User: The target is a UspA domain-containing protein, and the starting design is a 69-residue minibinder.

Target: MIRMLIPVLDRRGAAEAARFAAFMFLERCVTEVELLEVLEPIDQGRAAAFHTRSSLVRLEKQAMLDALIDARAILEEAGVPYKWKRVFGSRIKAIAAYAATTQPDVMVIDASHMGFFRRLLTLAGLSTRTVTPVTMVH

Starting design: MIDSSDKKKIKKILQKLLEIVARILRIVNKAAEKDGDGDDEESRKFYRPQLKIIFNILAILYQSLRELQ

Computed backbone of the complex, before any changes:
């Protein structure tokens, strides 16, 4: 049994990670997938001019739901057993804490919309905080 | 100049290599389960470096095939 964790780090989604997961499932290299939605608190001072605090939370949840739709559709079309979870916190720390608790066998990051520095910082941040192998796809 | 015939040959080679590496992963995972139950942390620690390398290789091969399409 191999369990794959796919954190959704960006509103642009996790579709490439989901495509890789579906491929790995069809090759019998992965048995189940977990999508992890990480919601980071919005600094009220920066956004106070336009939105209430509950409005900002709703906007973040809506953007993350849009990001999950494509990934879920890909996994469902391929017949991949999956679930999703939501956590709140600083992205990299929340992912590492979740991985320490749930012990996935591999973590796959969708880097298709990340620049070079963001890929490097994300990989370094996760690799120093978790023993879970981290793989990036783009 | 690379033609479509050479591209097709490269794709076939990458596909075969990917199948071999996927088989290796399945063998390593089966060995990990045989040496302990699925919840044994010591078995996971022992095979974790091999799984990391194999998954990274699979990701590279998968991405290479995607780029040739």
């Amino acid at each position: 049994m191999i369990r794959m964790l796919i954190p959704v780090l960006d509103r642009r989604g996790a579709a490439e990670a989901a495509r890789f997961a579906a491929f790995m499932f069809l090759e019998r290299c992965v048995t189940e997938v977990e999508l992890l939605e990480v919601l980071e608190p919005i600094d009220q001072g920066r956004a106070a001019a336009f939105h209430t605090r509950s409005s900002l939370v709703r906007l973040e949840k809506q953007a993350m739901l849009d990001a999950l739709i494509d990934a879920r559709a890909i996994l469902e079309e391929a017949g991949v057993p999956y679930k999703w979870k939501r956590v709140f916190g600083s992205r990299i720390k929340a992912i590492a804490a979740y991985a320490a608790t749930t012990q996935p066998d591999v973590m796959v990051i969708d880097a298709s919309h990340m620049g070079f520095f963001r890929r490097l910082l994300t990989l370094a941040g996760l690799s120093t905080r978790t023993v879970t192998p981290v793989t990036m796809v783009h | 100049m690379i033609d479509s015939s050479d591209k097709k040959k490269i794709k076939k080679i990458l596909q075969k290599l990917l199948e071999i590496v996927a088989r290796i992963l399945r063998i390593v995972n089966k060995a990990a389960e045989k040496d302990g139950d699925g919840d044994d942390e010591e078995s996971r620690k022992f095979y974790r470096p091999q799984l990391k390398i194999i998954f990274n290789i699979l990701a590279i091969l998968y991405q290479s095939l995607r780029e040739l399409q």

How does the binder sit?

Reply: It lays two helices against the target. On the first, Leu18, Leu25 and Arg26 meet the target's stretch from Phe23 to Cys29, while Asn29 and Glu33 reach its N-terminus. On the second, Phe55, Leu58 and Tyr62 cover a hydrophobic patch that includes target Phe20, Phe23, Met24 and Val106. Binder Arg44 and Arg66 flank it with salt bridges to target Asp105 and Glu16. All structures and binding effects here are computed with a model, not measured.

User: What does the binder mutation Asn29→Val do?

Reply: The modelled interface improves, and this variant becomes the reference, the best design so far, on which each step builds. Both side chains touch target Ile2, but valine's nonpolar surface probably suits that neighbour better than an amide does. Binder Leu51 also gains contact with Ile2, while Leu25 loses it.

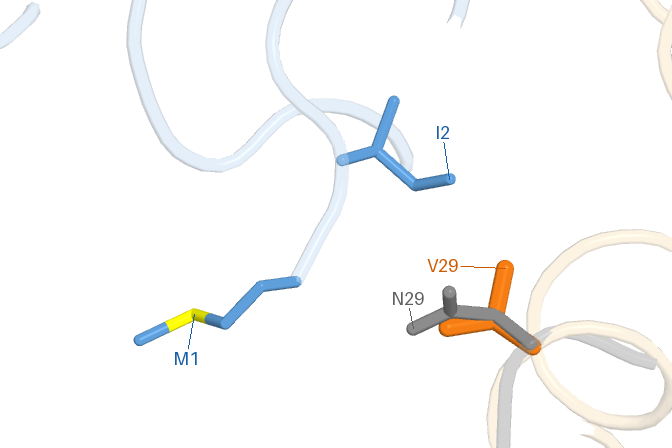
Asn29→Val, with the old side chain in gray, the new one in orange, and target Met1 and Ile2 in blue. Here and below, any dashes link polar atoms that lie close in one sampled model; only those that persist from model to model count as bonds in the text.

User: And Leu17→Ile/Ala22→Leu/Gln63→Asp/Arg66→Lys?

Reply: Together they improve the modelled interface, so all four enter the reference. Binder Ala22 only grazes the target, whereas Leu22 rests against target Met24 and Glu27. Asp63 adds a hydrogen bond to target His138. Lys66 keeps the salt bridge to target Glu16, bonds to the His138 backbone and avoids arginine's close approach to the target's positive Arg19. Position 17 has no lasting contact either way. Better filling and better polar pairing may both help, but the credit cannot be divided.

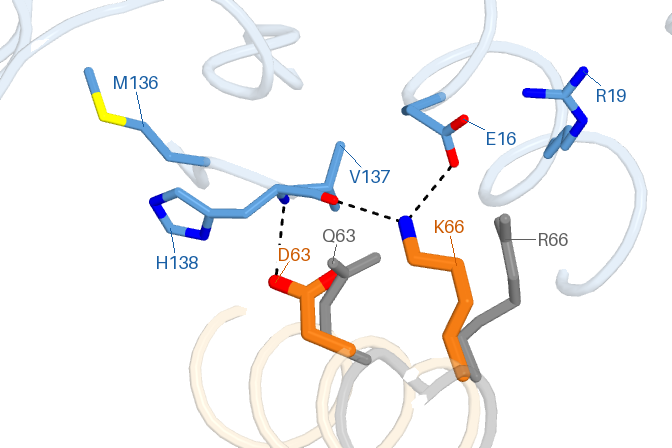
Gln63→Asp/Arg66→Lys beside target Glu16, Arg19, Val137 and His138.

User: What happens with Leu22→Gln?

Reply: The modelled interface deteriorates, and Leu22 stays. Glutamine hydrogen-bonds to the backbone of target Glu27 but gives up the packing against Met24, and binder Arg26 loses a salt bridge to Glu27 gained in the previous step. The new bond apparently fails to repay those losses.

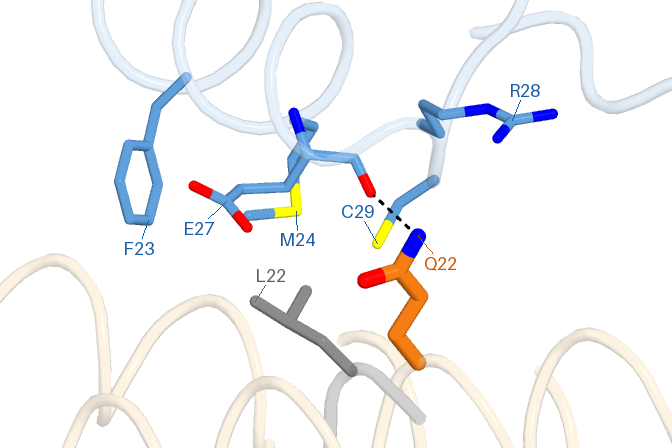
Leu22→Gln among target Phe23, Met24, Glu27 and Cys29.

User: How about Glu33→Phe/Leu58→Ile?

Reply: This step improves the modelled interface and gives the new reference. Phe33 packs against target Met1, where glutamate makes a backbone hydrogen bond. Ile58 touches target Phe20 and Met24 just as leucine does, though its different branching may fit them better. This step alone cannot say which mutation matters.

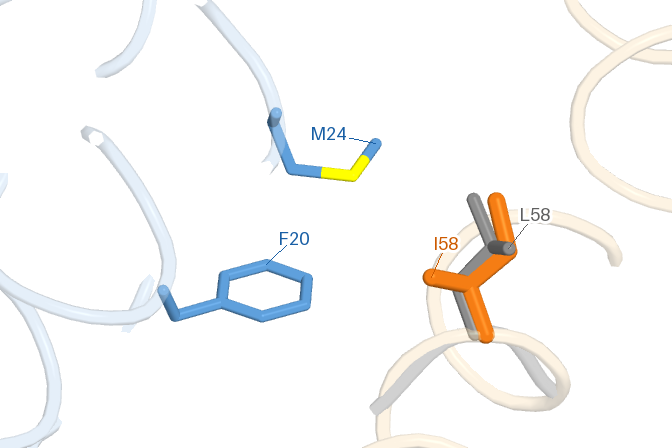
Leu58→Ile against target Phe20 and Met24.

User: What does Lys52→Arg change?

Reply: The modelled interface holds about level, so the reference keeps lysine. Both residues lie against target Pro133. Arginine adds a hydrogen bond to the backbone of target Val131, perhaps worth little more than the bonds to water it replaces.

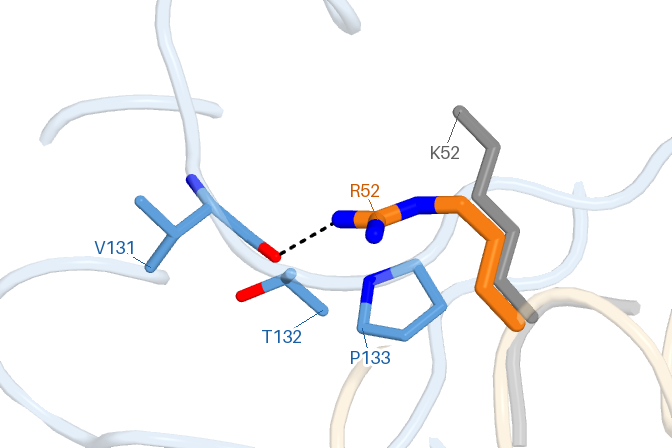
Lys52→Arg beside target Val131, Thr132 and Pro133.

User: And Leu18→His/Phe33→Gln/Arg48→Ile/Lys66→Arg?

Reply: The modelled interface deteriorates sharply, and none is kept. His18 still meets target Phe23, but with a more polar surface. Gln33 only brushes target Met1, and Ile48 retains target Pro133 while losing Val131. Arg66 makes the same contacts as lysine. Poorer nonpolar packing could contribute, although these modest changes do not fully explain so large a drop.

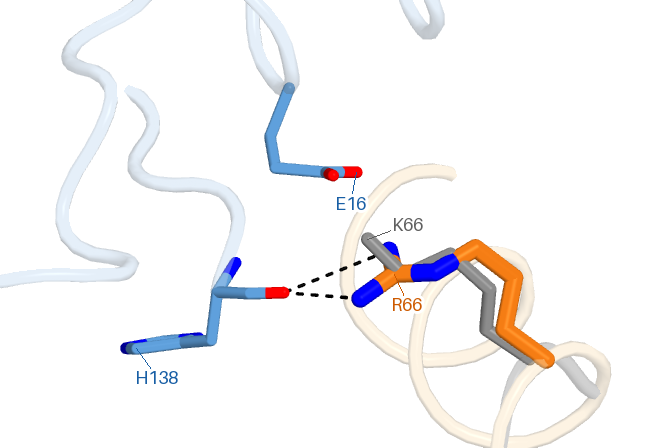
Lys66→Arg with target Glu16 and His138.

User: What about Phe33→Glu/Lys52→Arg?

Reply: There is little change in the modelled interface, and the reference stands. Glu33 trades packing on target Met1 for a bond to its backbone, and Arg52 again bonds to target Val131. Since Lys52→Arg alone is neutral, Phe33 seems dispensable, which points indirectly to Ile58 as the source of the earlier gain.

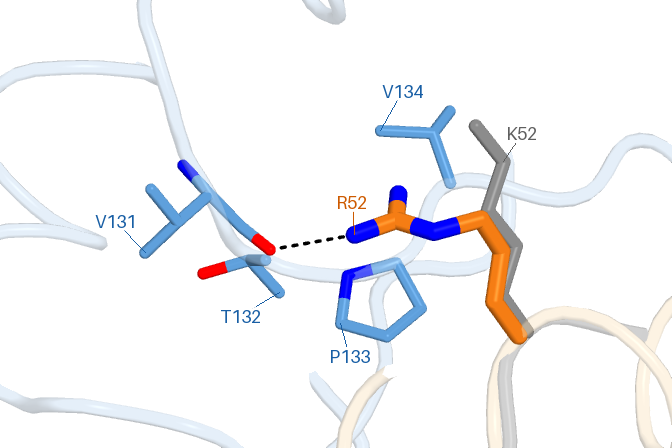
Lys52→Arg along the target segment from Val131 to Val134.

User: How does Leu18→Ile/Ile58→Met/Tyr62→Asn/Lys66→Arg fare?

Reply: It brings a large deterioration in the modelled interface and is dropped. Binder Tyr62 spans target Phe20 and Phe23, while the small, polar asparagine reaches only Phe20. Met58 adds contact with Phe23, Ile18 stays on that ring, and Arg66 keeps the salt bridge to target Glu16. Losing tyrosine's aromatic cover is a plausible cause, but it is not isolated.

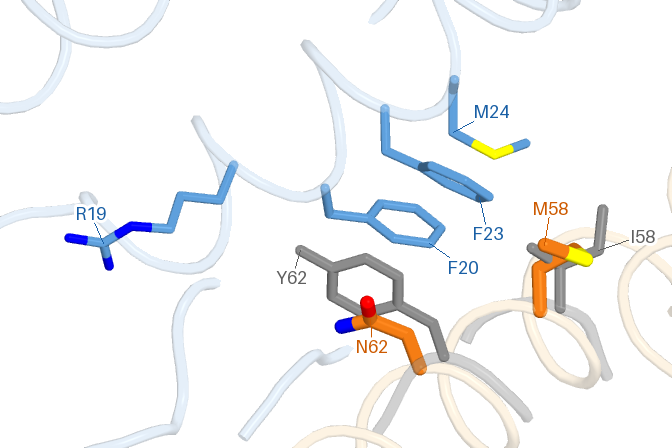
Ile58→Met/Tyr62→Asn facing target Arg19, Phe20, Phe23 and Met24.

User: What about Asn56→Gln?

Reply: The modelled interface is essentially unchanged, so Asn56 remains. Asparagine hydrogen-bonds to Thr135 on a target strand, whereas the longer glutamine merely skims Val134 and Thr135. That bond appears to contribute little.

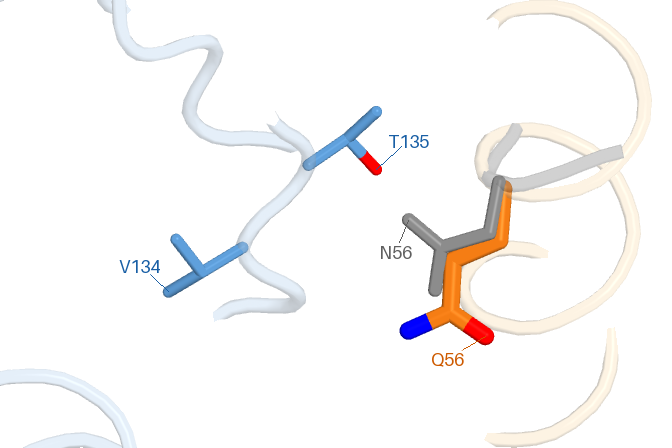
Asn56→Gln next to target Val134 and Thr135.

User: And Arg44→Thr/Phe55→Arg?

Reply: Here the modelled interface deteriorates severely, and the reference stays. The variant has no reliable placement, so its contacts are unknown. In the reference, Phe55 sits among target Met24, Val30 and Val106, where burying a charge would probably be costly. Threonine also cannot reproduce Arg44's salt bridge to target Asp105, so either mutation could contribute.

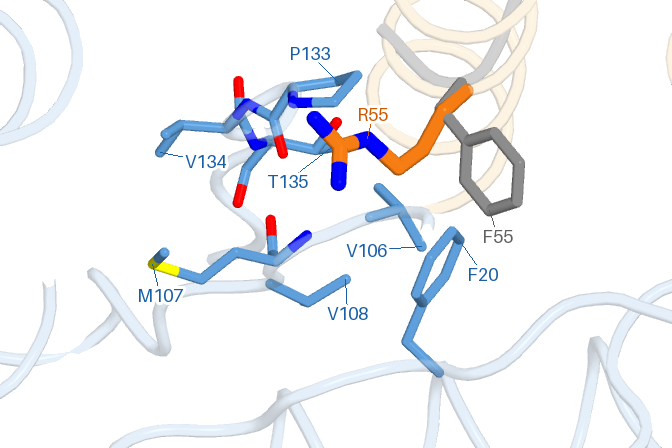
Phe55→Arg, with the variant overlaid on the reference pose, near target Phe20, Val106, Pro133 and Thr135.

User: What comes of Leu22→Glu/Phe33→Tyr?

Reply: The modelled interface deteriorates, and neither is carried forward. Glu22 loses leucine's contact with target Met24 and puts a negative charge beside target Glu27, whose salbridge partner, binder Arg26, disengages from that pairing. Tyr33 keeps the packing on target Met1 and adds hydrogen bonds to its backbone and to target Asp105. Given the glutamine result, position 22 is the likelier cause.

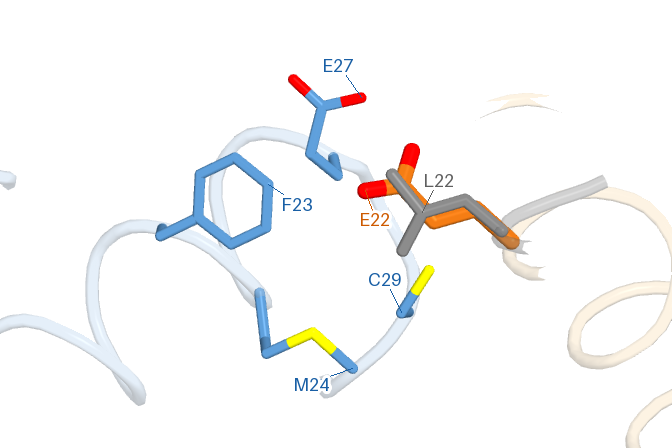
Leu22→Glu among target Phe23, Met24, Glu27 and Cys29.

User: And Leu22→Ile?

Reply: It leaves the modelled interface about the same, and the reference keeps leucine. Isoleucine holds target Phe23 and Glu27 but loses Met24 and Cys29. Losing Met24 is therefore unlikely to explain the glutamine and glutamate results by itself; staying nonpolar seems to matter more.

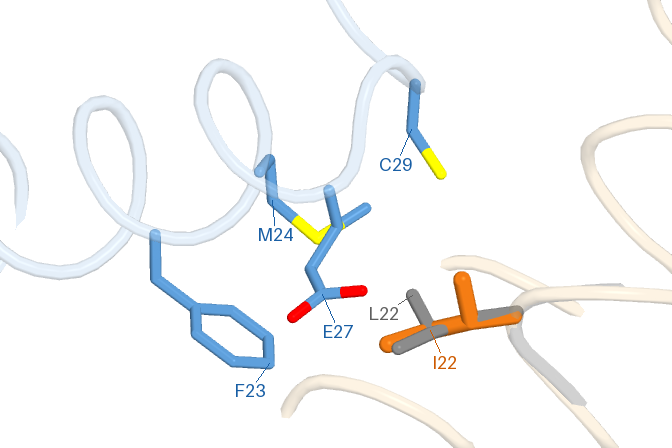
Leu22→Ile facing target Phe23, Met24, Glu27 and Cys29.

User: What does Ile58→Phe do?

Reply: The modelled interface deteriorates greatly, so Ile58 stays. Isoleucine fits against target Phe20 and Met24, while the phenylalanine variant cannot be positioned with any certainty. Both residues are hydrophobic, so the likely problem is a rigid ring too bulky for the space.

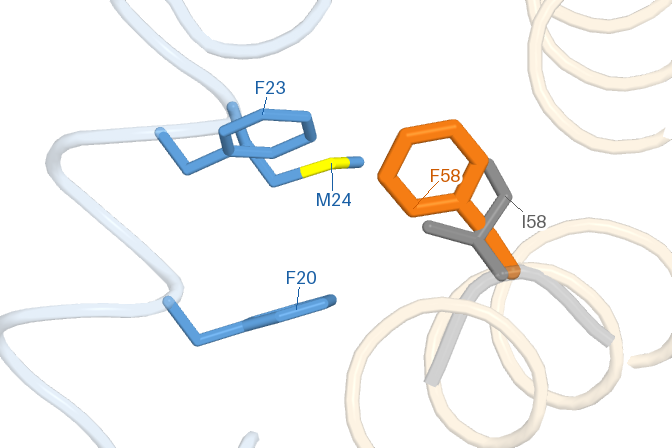
Ile58→Phe with target Phe20, Phe23 and Met24.

User: How about Leu51→Asp?

Reply: A steep deterioration of the modelled interface follows, and leucine is retained. Leu51 rests on target Ile2, but aspartate makes no persistent contact. Binder Arg44 also loses its salt bridge to target Asp105, and Arg48 leaves target Val131. A carboxylate probably suits neither the nonpolar Ile2 nor the acidic Asp105 nearby.

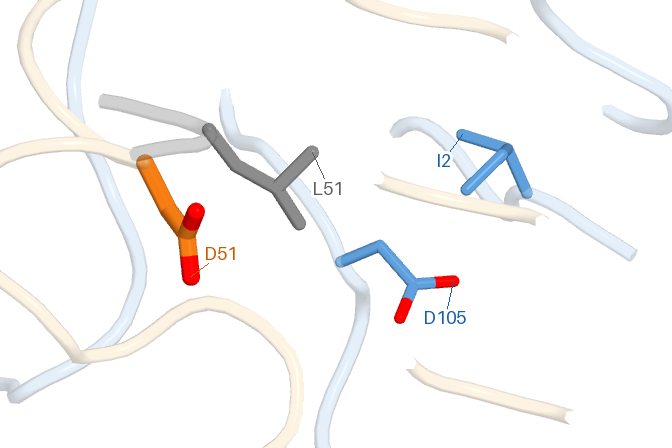
Leu51→Asp near target Ile2 and Asp105.

User: And Leu51→Phe?

Reply: The modelled interface barely shifts, leaving the reference as it is. Phenylalanine keeps target Ile2 and also touches Asp105, although binder Arg44's salt bridge and Asn56's hydrogen bond are lost. Unlike position 58, this site seems to have room for a ring.

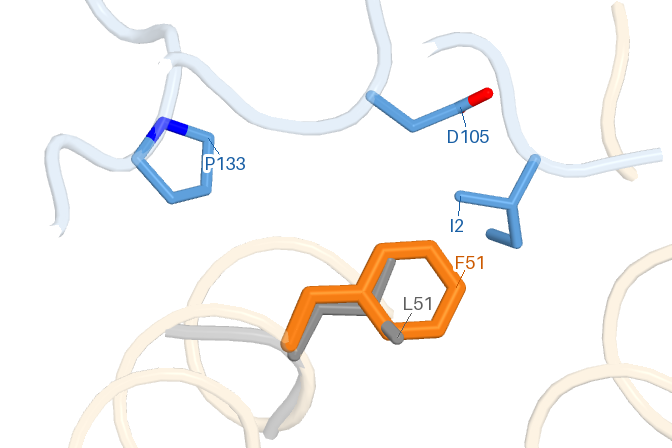
Leu51→Phe beside target Ile2, Asp105 and Pro133.

User: What happens with Leu22→Asp/Phe33→Leu/Arg44→Asn/Lys52→Pro?

Reply: The modelled interface deteriorates drastically, and the set is discarded. No dependable pose emerges, so only general chemistry offers an explanation. Asp22 would bring a like charge near target Glu27, Asn44 cannot form a salt bridge, and Pro52 may distort the binder's second helix. Leu33 replaces the ring on target Met1. None can be singled out.

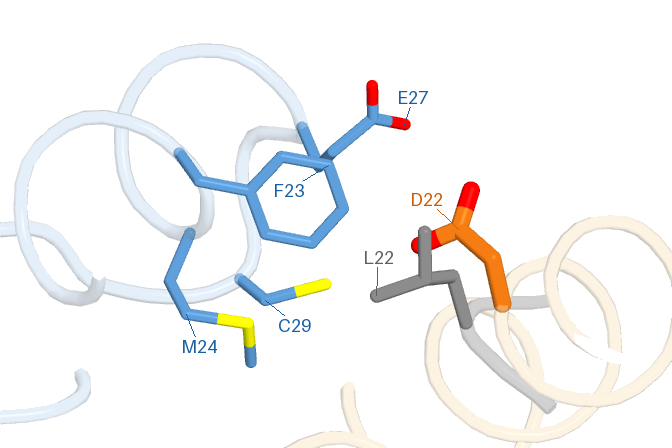
Leu22→Asp with target Phe23, Met24, Glu27 and Cys29.

User: What about Asp3→Thr/Phe33→Glu?

Reply: The modelled interface stays roughly even, and neither is adopted. Binder position 3 lies in a loop with no sustained target contact in either form. Glu33 returns to the backbone of target Met1, and binder Arg44 loses its salt bridge. Again, neither that bridge nor the Phe33 ring looks essential.

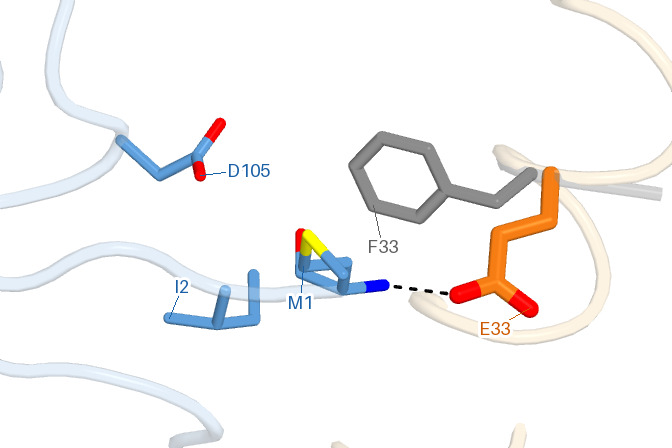
Phe33→Glu near target Met1, Ile2 and Asp105.

User: Which design is best overall?

Reply: It is the reference from the fourth step, carrying Leu17→Ile/Ala22→Leu/Asn29→Val/Glu33→Phe/Leu58→Ile/Gln63→Asp/Arg66→Lys. Its modelled interface is greatly improved over the start and is predicted with confidence.

Final design: MIDSSDKKKIKKILQKILEIVLRILRIVVKAAFKDGDGDDEESRKFYRPQLKIIFNIIAILYDSLKELQ

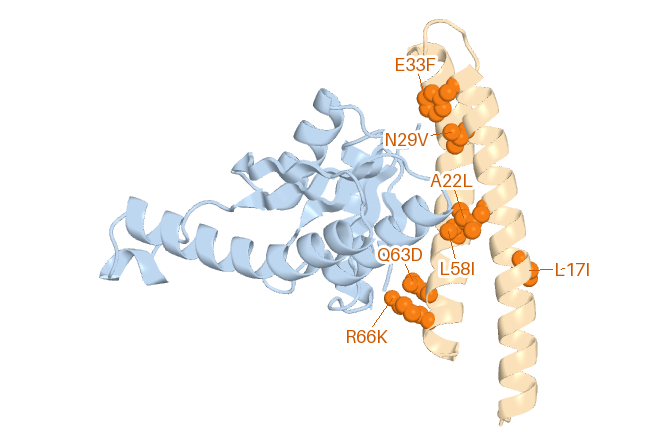
The whole final complex, with the target in pale blue, the binder in pale orange and the side chains that differ from the start as orange spheres.

User: So what does this target want from a binder?

Reply: The predictions favor well-fitted nonpolar side chains over two target areas. Around target Ile2, they prefer valine to asparagine at binder position 29 and accept leucine or phenylalanine at 51. Along the target helix bearing Phe20, Phe23 and Met24, they favor leucine or isoleucine at binder position 22 and isoleucine at 58. Binder Leu18, Phe55 and Tyr62 also look worth keeping, though that evidence comes only from combined mutations.

At the polar rim, the favored design pairs binder Asp63 with target His138, Lys66 with target Glu16, and Arg26 with target Glu27, but their separate value is untested. Binder positions 33, 52 and 56 tolerate some substitution, and an extra hydrogen bond does not guarantee a predicted gain.

The predictions argue against polar or acidic residues at binder position 22, aspartate at 51 and a bulky ring at 58. Less directly, they also disfavor a charge at 55, a small polar residue at 62 and proline within the second helix.